Changing an antibody against a Bacillales acylphosphatase, one trial at a time

The target is acylphosphatase from Bacillales, possibly one domain of a longer protein: MIHQHLVVHGKVQGVGFRAYTARQAANLNIRGWVRNHPEGTVEINAAGSAEAMEAFVRAVKKGPPGSRVDLVEITSLDVPLTDQTFTIRR
The binder is an antibody Fv, a VH and a VL domain, and it starts as: VH: EVKLVESGGGLVKPGGSLKLSCAASGFKVYFTEMSWVRQTPEKRLEWVVSINPLGQTSYLDSVKGRFTVSRDNARNILYLQMTSLRSEDTAMYFCARLMPISSVDRTQGPVWGAGTSVTVSS VL: DVLMTQTPLSLPVSLGDQASISCRSSQTLLNAFGKNDLDWFLQKPGQSPKLLIYKASNRFSGVPDRFSGSGSGTDFTLKISRVEAEDLGVYYCFQDLKKPWTFGGGTKLEIK

The two are predicted to dock like this:
């Protein structure tokens, strides 16, 4: 299981990014959460198999129609993610 | 421009304390994993501590219980509180973002400060 | 802990020579994505370390193509095809697969 923290920069709020992320996570059996950050970024905390996480990160870098993804900051985390589902947070 | 500037080094006696600061610009310290890395007088590089975006910390075993990493997210500053200093802690201390960051059309590399010197001597 | 053994410790060269630096890890550096978590840094005198190679073989942006990295698992090599004066300094391998993250002992590239 791979646990990663992502910060997504660009035109990424107000474009359906969180809903898009949740759909991708559901399709790939990714656990965790997504939220908008007050500074205009999208923050994601996600865990899954190595193959699923690679596909998930590719989908995040693409983003939904109407978005522009300029940069994704990714940190691999050593601790287990305890979330059982993928949720949208405020 | 991405930049890290360390401060707070100095000369202390064994058993003493110092608090190092690292001012970051061009990115937010809480968006990425931040580290302190030290270089001994023999030029050996040694990872000391990291703090990740979730606030979780990892320490080199020889500094656990003596060193504490923290950050002030509002001021964008990383700290290293050092206590019970020993002669083997003598080193140049670097603040670092060690992981490269990729975007769709460019890659940002790791960032190191210029370092701050800590000397622990009788 | 993952021990990083770097050889040679000192590498005297003439300008224009080839140079080769070895790094061996006590454990495999292959991550769950099948990539090697092995980087090479150069520290020039009076400077902080700078990235040359990441994931064993990828040249970082702006690094001349005379630098190449190779190897997998536990054995890694950095090669410089034609050493220039700006290449002098100390080379370090570095692993970030498993904490504590560890550096090799360094290889000083210097003019003989």
């Amino acid at each position: 299981m791979i646990h990663q923290h992502l910060v997504v920069h660009g035109k990424v709020q107000g474009v359906g990014f969180r809903a898009y992320t949740a759909r991708q996570a559901a399709n790939l059996n990714i656990r965790g959460w997504v939220r908008n950050h007050p500074e205009g970024t999208v923050e994601i905390n996600a865990a899954g198999s190595a193959e699923a996480m690679e596909a998930f990160v590719r989908a995040v870098k693409k983003g939904p129609p109407g978005s522009r993804v300029d940069l994704v900051e990714i940190t691999s985390l050593d601790v287990p993610l305890t979330d059982q589902t993928f949720t949208i947070r405020r | 421009e991405v930049k890290l500037v360390e401060s707070g080094g100095g000369l202390v006696k064994p058993g003493g304390s110092l608090k190092l600061s690292c001012a970051a610009s061009g990115f937010k310290v809480y968006f990425t994993e931040m580290s302190w890395v030290r270089q001994t007088p023999e030029k050996r590089l040694e990872w000391v501590v990291s703090i990740n975006p979730l606030g979780q910390t990892s320490y080199l075993d020889s500094v656990k219980g003596r060193f504490t990493v923290s950050r002030d997210n509002a001021r964008n500053i990383l700290y290293l509180q050092m206590t019970s200093l020993r002669s083997e802690d003598t080193a140049m201390y670097f603040c670092a973002r060690l992981m490269p960051i990729s975007s769709v059309d460019r890659t940002q590399g790791p960032v190191w400060g210029a370092g701050t010197s800590v000397t622990v001597s009788s | 802990d993952v021990l990083m053994t770097q050889t040679p410790l000192s590498l005297p060269v003439s300008l224009g020579d080839q140079a080769s630096i070895s790094c061996r890890s006590s454990q495999t550096l292959l991550n769950a994505f099948g990539k090697n978590d092995l980087d090479w840094f150069l520290q020039k005198p009076g400077q902080s370390p700078k990235l040359l190679i990441y994931k064993a073989s990828n040249r970082f942006s702006g690094v001349p193509d005379r630098f190449s990295g190779s190897g997998s698992g536990t054995d890694f090599t950095l090669k410089i095809s034609r050493v220039e004066a700006e290449d002098l300094g100390v080379y370090y391998c570095f692993q970030d697969l498993k904490k504590p993250w560890t550096f090799g002992g360094g290889t000083k590239l210097e003019i003989k």

Where does the antibody sit? Residues are numbered sequentially along each chain shown. The VH covers mainly β-strands of the target, touching His5, Val7, His9, Thr41, Leu71, Glu73 and Thr75, along with His37 and Leu77. The VL reaches target Ile2 and a helix carrying Ala50 and Glu54, and its Lys99 forms a salt bridge with target Asp78. All structures and binding outcomes described here are computed by a prediction model; none has been measured in a laboratory.

1. What happens when VH Lys28Trp and VL Phe33Ile are made together? Predicted binding is much weaker, so neither change is kept. VH Lys28 makes only slight contact with target Glu39, while VL Phe33 rests on target Ile2, Ala50 and Glu54. The model finds no reliable placement for the new pair, so its contacts can't be read. Losing the aromatic ring at VL 33 may contribute, but the trial can't separate the two changes.

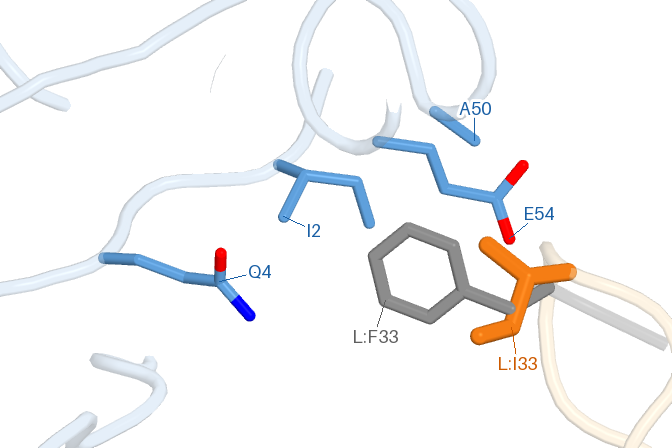
VL Phe33Ile modelled onto the earlier design's pose, with the old side chain in gray, the new one in orange and target residues Ile2, Gln4, Ala50 and Glu54 in blue. Dashes in these pictures mark polar contacts in a single prediction; the description keeps to bonds found in a majority of the models.

2. What does VH Asn52Asp do, in the second VH loop? It is predicted to destabilize the complex severely, and the working design stays as it was. VH Asn52 lies against target Leu77, a greasy side chain. Aspartate is similar in size but negatively charged, and that charge is probably a poor match for leucine. The variant has no dependable predicted pose, so its own contacts are unknown.

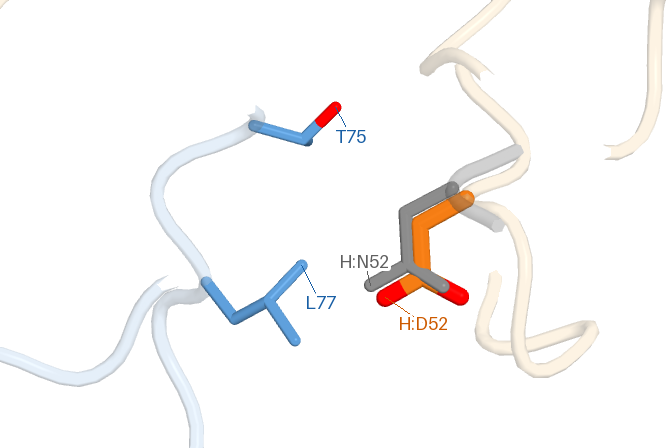
VH Asn52Asp modelled onto the earlier design's pose, near target Thr75 and Leu77.

3. Does VH Val104Ile, in the third VH loop, alter the picture? Predicted binding is essentially unchanged, and the working design keeps valine. VH Val104 touches target Val69; isoleucine keeps that contact and adds one with target Lys61. Both side chains are hydrophobic and isoleucine is only slightly larger, which may be why the extra contact brings no visible gain.

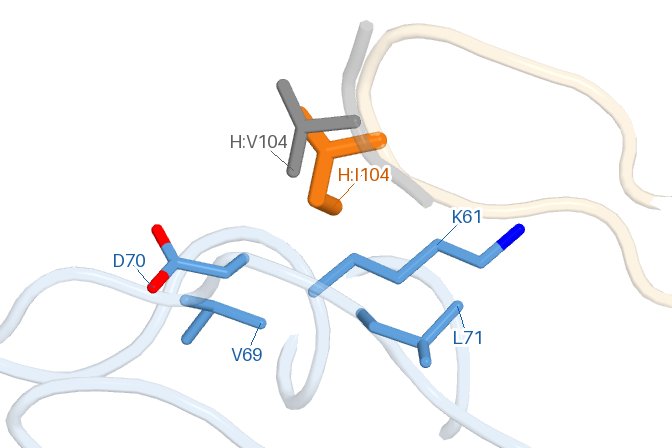
VH Val104Ile, with target Lys61, Val69, Asp70 and Leu71.

4. How does the complex respond to VH Phe31Val, in the first VH loop? Predicted binding is weaker, and phenylalanine stays. VH Phe31 spans target Val7, His9, His37, Thr41 and Glu73. Valine keeps only Val7 and Glu73, though its backbone gains a hydrogen bond to target Thr75. Nearby, VH Tyr30 loses its hydrogen bond to target Glu39, and VH Pro53 shifts from target Thr75 to Leu77. Valine is probably too small to cover what the aromatic ring covers.

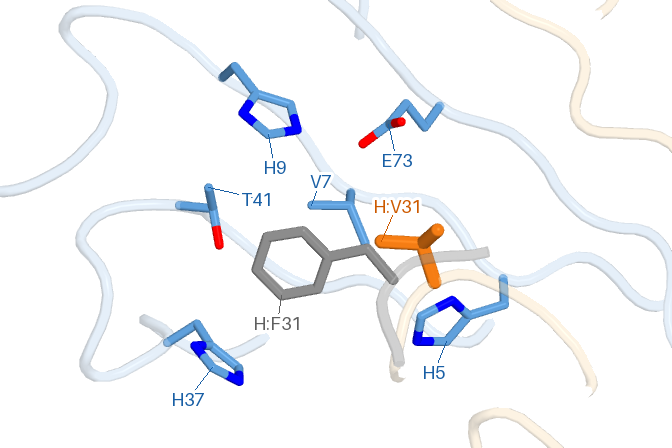
VH Phe31Val, with target His5, Val7, His9, His37, Thr41 and Glu73.

5. What if VH Gln56Glu and VL Phe33Glu are introduced together? The pair is expected to hurt badly, and both are dropped. VH Gln56 touches target Val79, and VL Phe33 covers target Ile2, Ala50 and Glu54. No trustworthy pose emerges for the variant. A glutamate at VL 33 would bring negative charge towards target Glu54 and give up a hydrophobic ring, a likely problem, although the share owed to VH Gln56Glu is unknown.

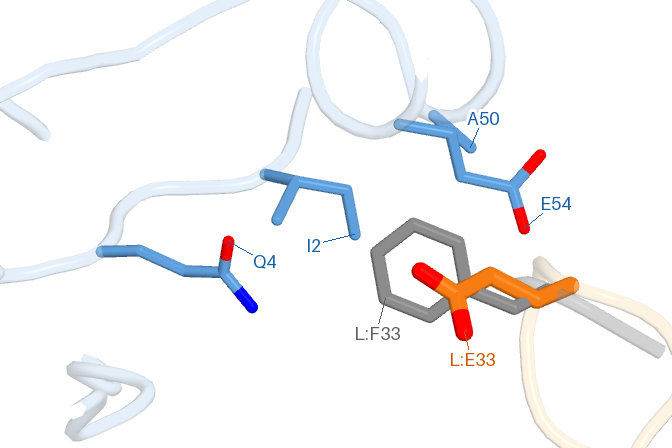
VL Phe33Glu modelled onto the earlier design's pose, near target Ile2, Gln4, Ala50 and Glu54.

6. Can the second VH loop take VH Pro53Thr and VH Leu54Trp at once? Predicted binding is much weaker, and the working design keeps both original residues. VH Pro53 sits on target His5 and Thr75, and VH Leu54 on target Leu77. With both replaced, the model no longer commits to one arrangement. Tryptophan is far bulkier than leucine and may not fit, but this trial alone can't divide the blame.

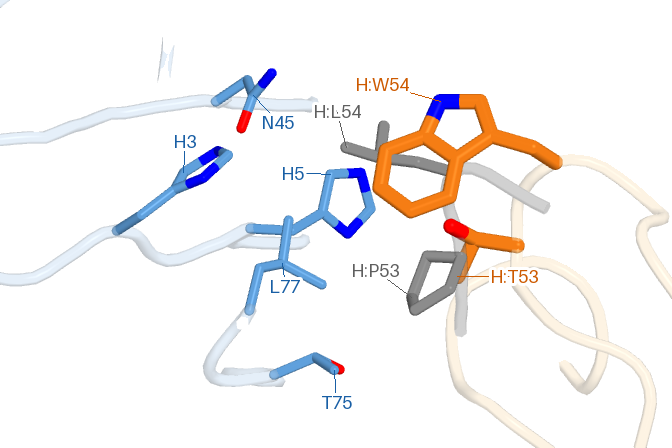
VH Pro53Thr and Leu54Trp, with target His3, His5, Asn45, Thr75 and Leu77.

7. And VH Leu54Met, with nothing else altered? This single change is also predicted to destabilize the complex strongly, so leucine remains. VH Leu54 contacts target Leu77, and the methionine version yields no pose firm enough to compare. Methionine is hydrophobic too, so loss of greasiness is not an obvious explanation; its longer, more flexible side chain may suit the spot less well.

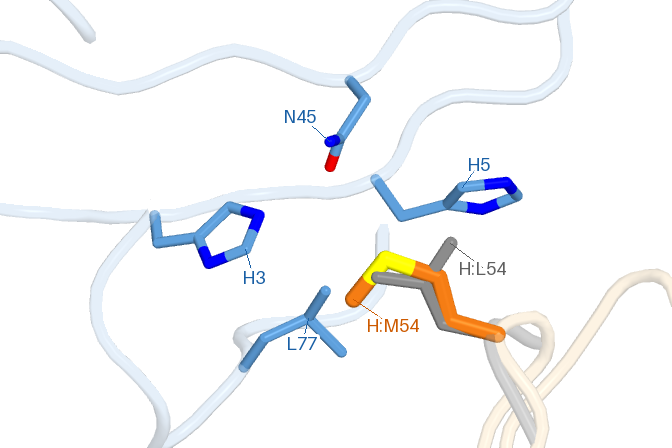
VH Leu54Met modelled onto the earlier design's pose, near target His3, His5, Asn45 and Leu77.

8. What follows from VH Pro100Val, in the third VH loop? Predicted binding is stronger, and valine joins the working design. Neither proline nor valine holds a steady contact with the target, so any benefit is indirect. Elsewhere, VH Leu54 gains target His5 while VH Phe31 loses target His37. Those shifts don't clearly explain the improvement.

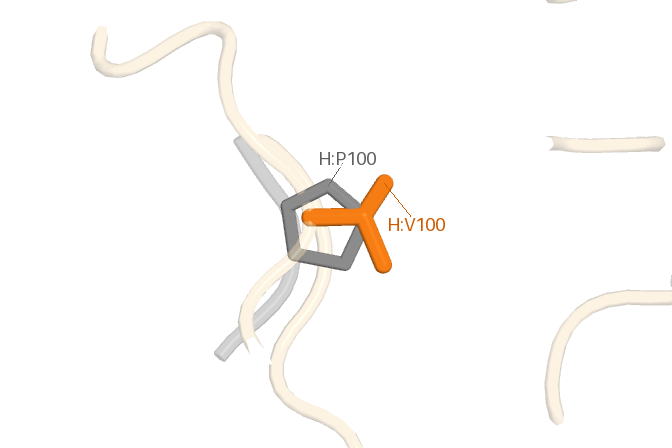
VH Pro100Val, with no target residue close enough to be drawn.

9. Does VL Phe33Tyr, which keeps an aromatic ring, suit the VL side of the site? It is expected to hurt a great deal, and VL Phe33 is retained. The phenylalanine packs against target Ile2, Ala50 and Glu54; with tyrosine, the predicted placement is too uncertain to interpret. Tyrosine's added hydroxyl makes the ring larger and more polar, which may be unwelcome beside Ile2 and Ala50.

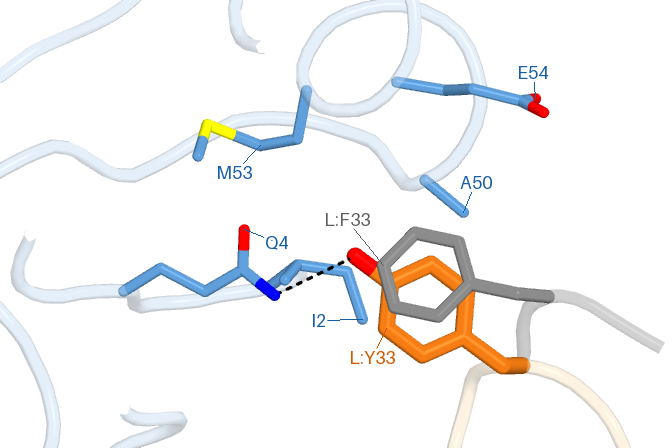
VL Phe33Tyr, with target Ile2, Gln4, Ala50, Met53 and Glu54.

10. What does VH Tyr30His do beside target His37 and Glu39? It is predicted to stabilize the complex, and histidine is carried forward. VH Tyr30 packs on His37 and hydrogen-bonds to Glu39, whereas VH His30 makes only light contact with either. Meanwhile, neighbouring VH Phe31 gains target His37 and Thr41 and loses Glu73. The smaller histidine may leave more room for that phenylalanine.

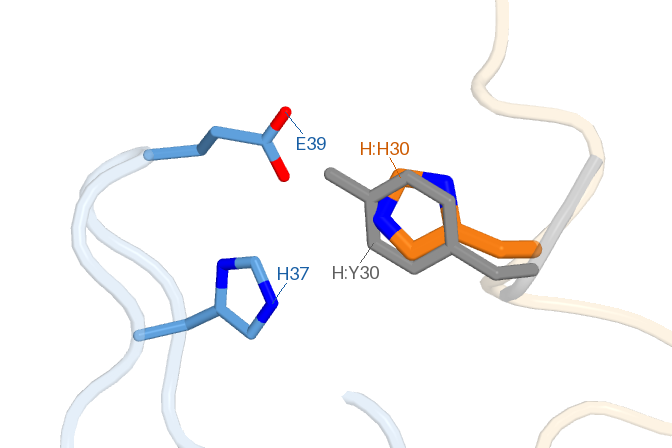
VH Tyr30His, with target His37 and Glu39.

11. Is there any effect from VH Thr107Ser, in the third VH loop? Predicted binding stays about the same, and threonine is kept. Neither residue has a steady contact with the target. Both are small and polar, so a neutral result is unsurprising.

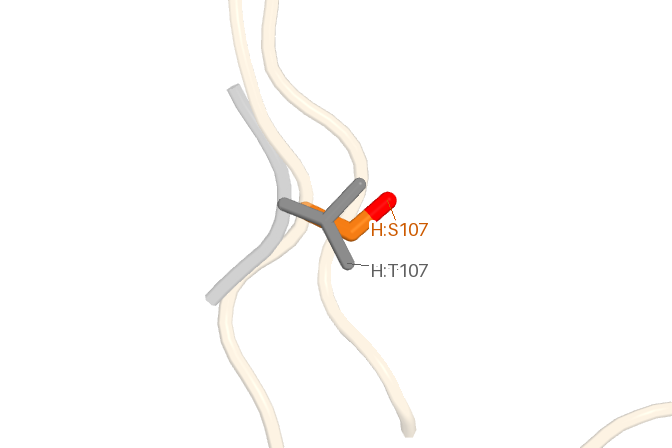
VH Thr107Ser, with no target residue close enough to be drawn.

12. What do VH Gln56Gly and VH Ser102Ile do as a pair? Predicted binding is stronger, and both enter the working design. VH Gln56 loses its contact with target Val79 when it becomes glycine. VH Ser102 hydrogen-bonds to target Lys61; as isoleucine, it makes a hydrogen bond to Lys61 through its backbone. VH Thr32 also gains a contact with target Glu73. The contacts don't show which change matters, or whether both do.

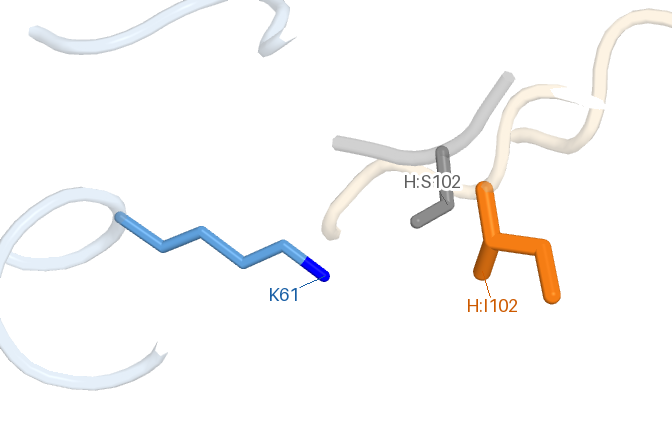
VH Ser102Ile, with target Lys61.

13. With those changes in place, what does VH His30Tyr do, restoring the original residue? Predicted binding is weaker, so histidine stays. Tyrosine again packs on target His37 and hydrogen-bonds to target Glu39, but VH Phe31 loses its contact with His37. As before, the bulkier tyrosine seems to gain its own contacts at its neighbour's expense.

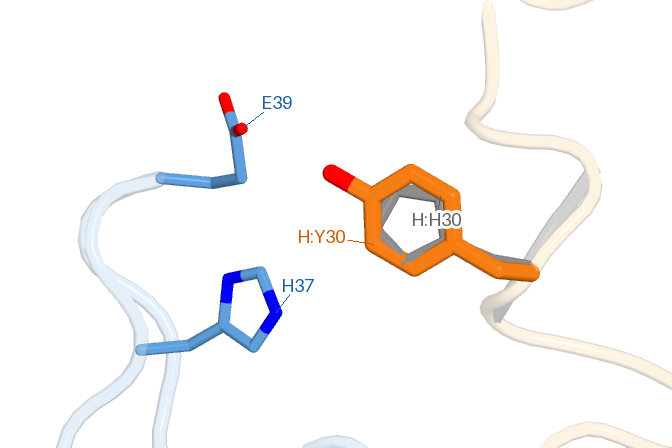
VH His30Tyr, with target His37 and Glu39.

14. Does VH Asn52Asp fare differently in this newer background? It is still expected to hurt, though less drastically than in the starting design, and asparagine is kept. This time the pose can be read, and aspartate touches target Leu77 just as asparagine does. The contact survives, so the penalty more likely reflects the negative charge placed against a hydrophobic residue.

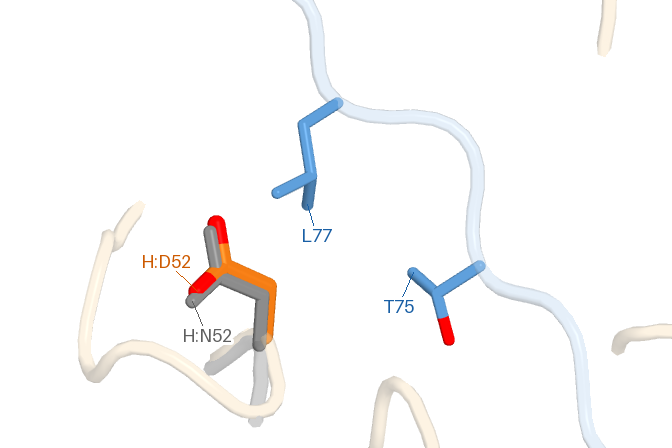
VH Asn52Asp, with target Thr75 and Leu77.

15. How does VH Thr32Tyr behave, next to VH Phe31? It is predicted to destabilize the complex heavily, and threonine remains. VH Thr32 packs on target Glu73, and no convincing pose is found once tyrosine replaces it. Tyrosine is much larger, and the space there may be too tight for it.

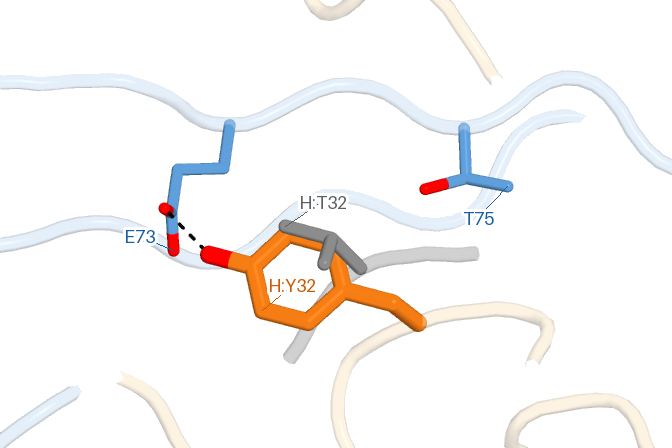
VH Thr32Tyr, with target Glu73 and Thr75.

16. What comes of VH Phe31His together with VL Ala32Ser? Predicted binding is weaker, and neither change is adopted. VH Phe31 packs on target Val7, His9, His37, Glu39 and Thr41. Histidine keeps Val7 and hydrogen-bonds to target Glu39 and Glu73, but the other packing goes. VL Ser32 still touches target Ile2, as VL Ala32 does. Polar bonds may not repay the lost hydrophobic cover, though the pair is not separated.

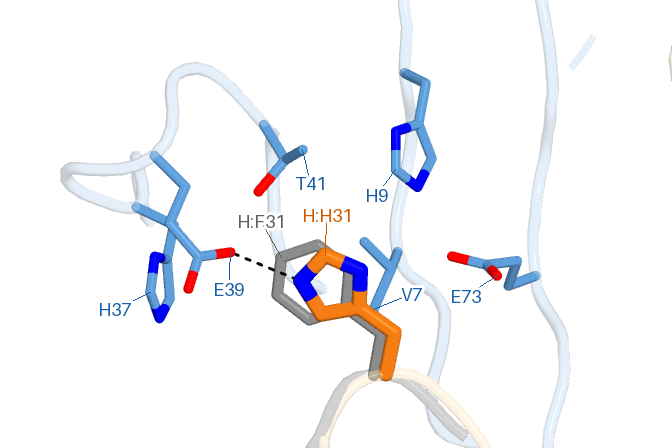
VH Phe31His, with target Val7, His9, His37, Glu39, Thr41 and Glu73.

Which design stands at the end? It is the one reached with VH Gln56Gly and Ser102Ile, which also carries VH Pro100Val and Tyr30His. Its predicted binding is far stronger than the starting design's, and its pose is predicted with confidence: VH: EVKLVESGGGLVKPGGSLKLSCAASGFKVHFTEMSWVRQTPEKRLEWVVSINPLGGTSYLDSVKGRFTVSRDNARNILYLQMTSLRSEDTAMYFCARLMVIISVDRTQGPVWGAGTSVTVSS VL: DVLMTQTPLSLPVSLGDQASISCRSSQTLLNAFGKNDLDWFLQKPGQSPKLLIYKASNRFSGVPDRFSGSGSGTDFTLKISRVEAEDLGVYYCFQDLKKPWTFGGGTKLEIK

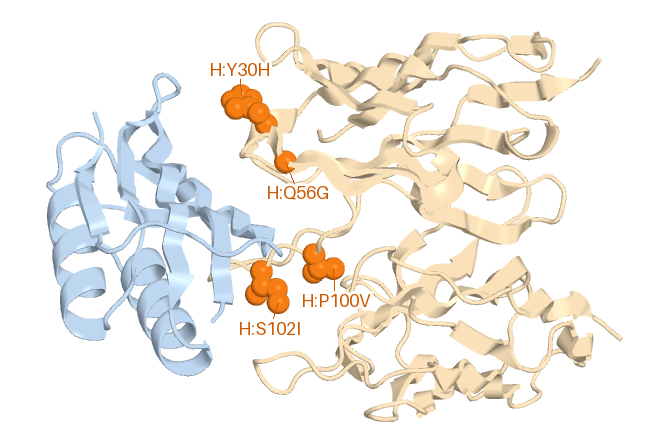
The whole final complex, with the target in pale blue, the binder in pale orange and the side chains that differ from the start as orange spheres.

What does this target want from a binder? The predictions favor a large, hydrophobic aromatic residue at VH 31, spread over target Val7, His9, His37 and Thr41. Valine falls short there, as does histidine, though histidine was tried only alongside a VL change. At VL 33, phenylalanine is favored against target Ile2, Ala50 and Glu54; tyrosine alone is much worse, and isoleucine and glutamate fail in pairs. Leucine suits VH 54, facing target His5 and Leu77, and even methionine is poorly tolerated.

Near target Leu77, VH 52 favors neutral asparagine over charged aspartate in both backgrounds. Small side chains do best beside the key phenylalanine: threonine rather than tyrosine at VH 32, and histidine rather than tyrosine at VH 30, a preference seen in both directions. Valine is favored over proline at VH 100 for reasons the contacts don't reveal. Glycine at VH 56 and isoleucine at VH 102 help as a pair, with their separate roles unknown. The conservative swaps at VH 104 and VH 107 matter little. What the predictions advise against is extra bulk at VH 30 or 32, negative charge at VH 52, and trading away the phenylalanines at VH 31 and VL 33.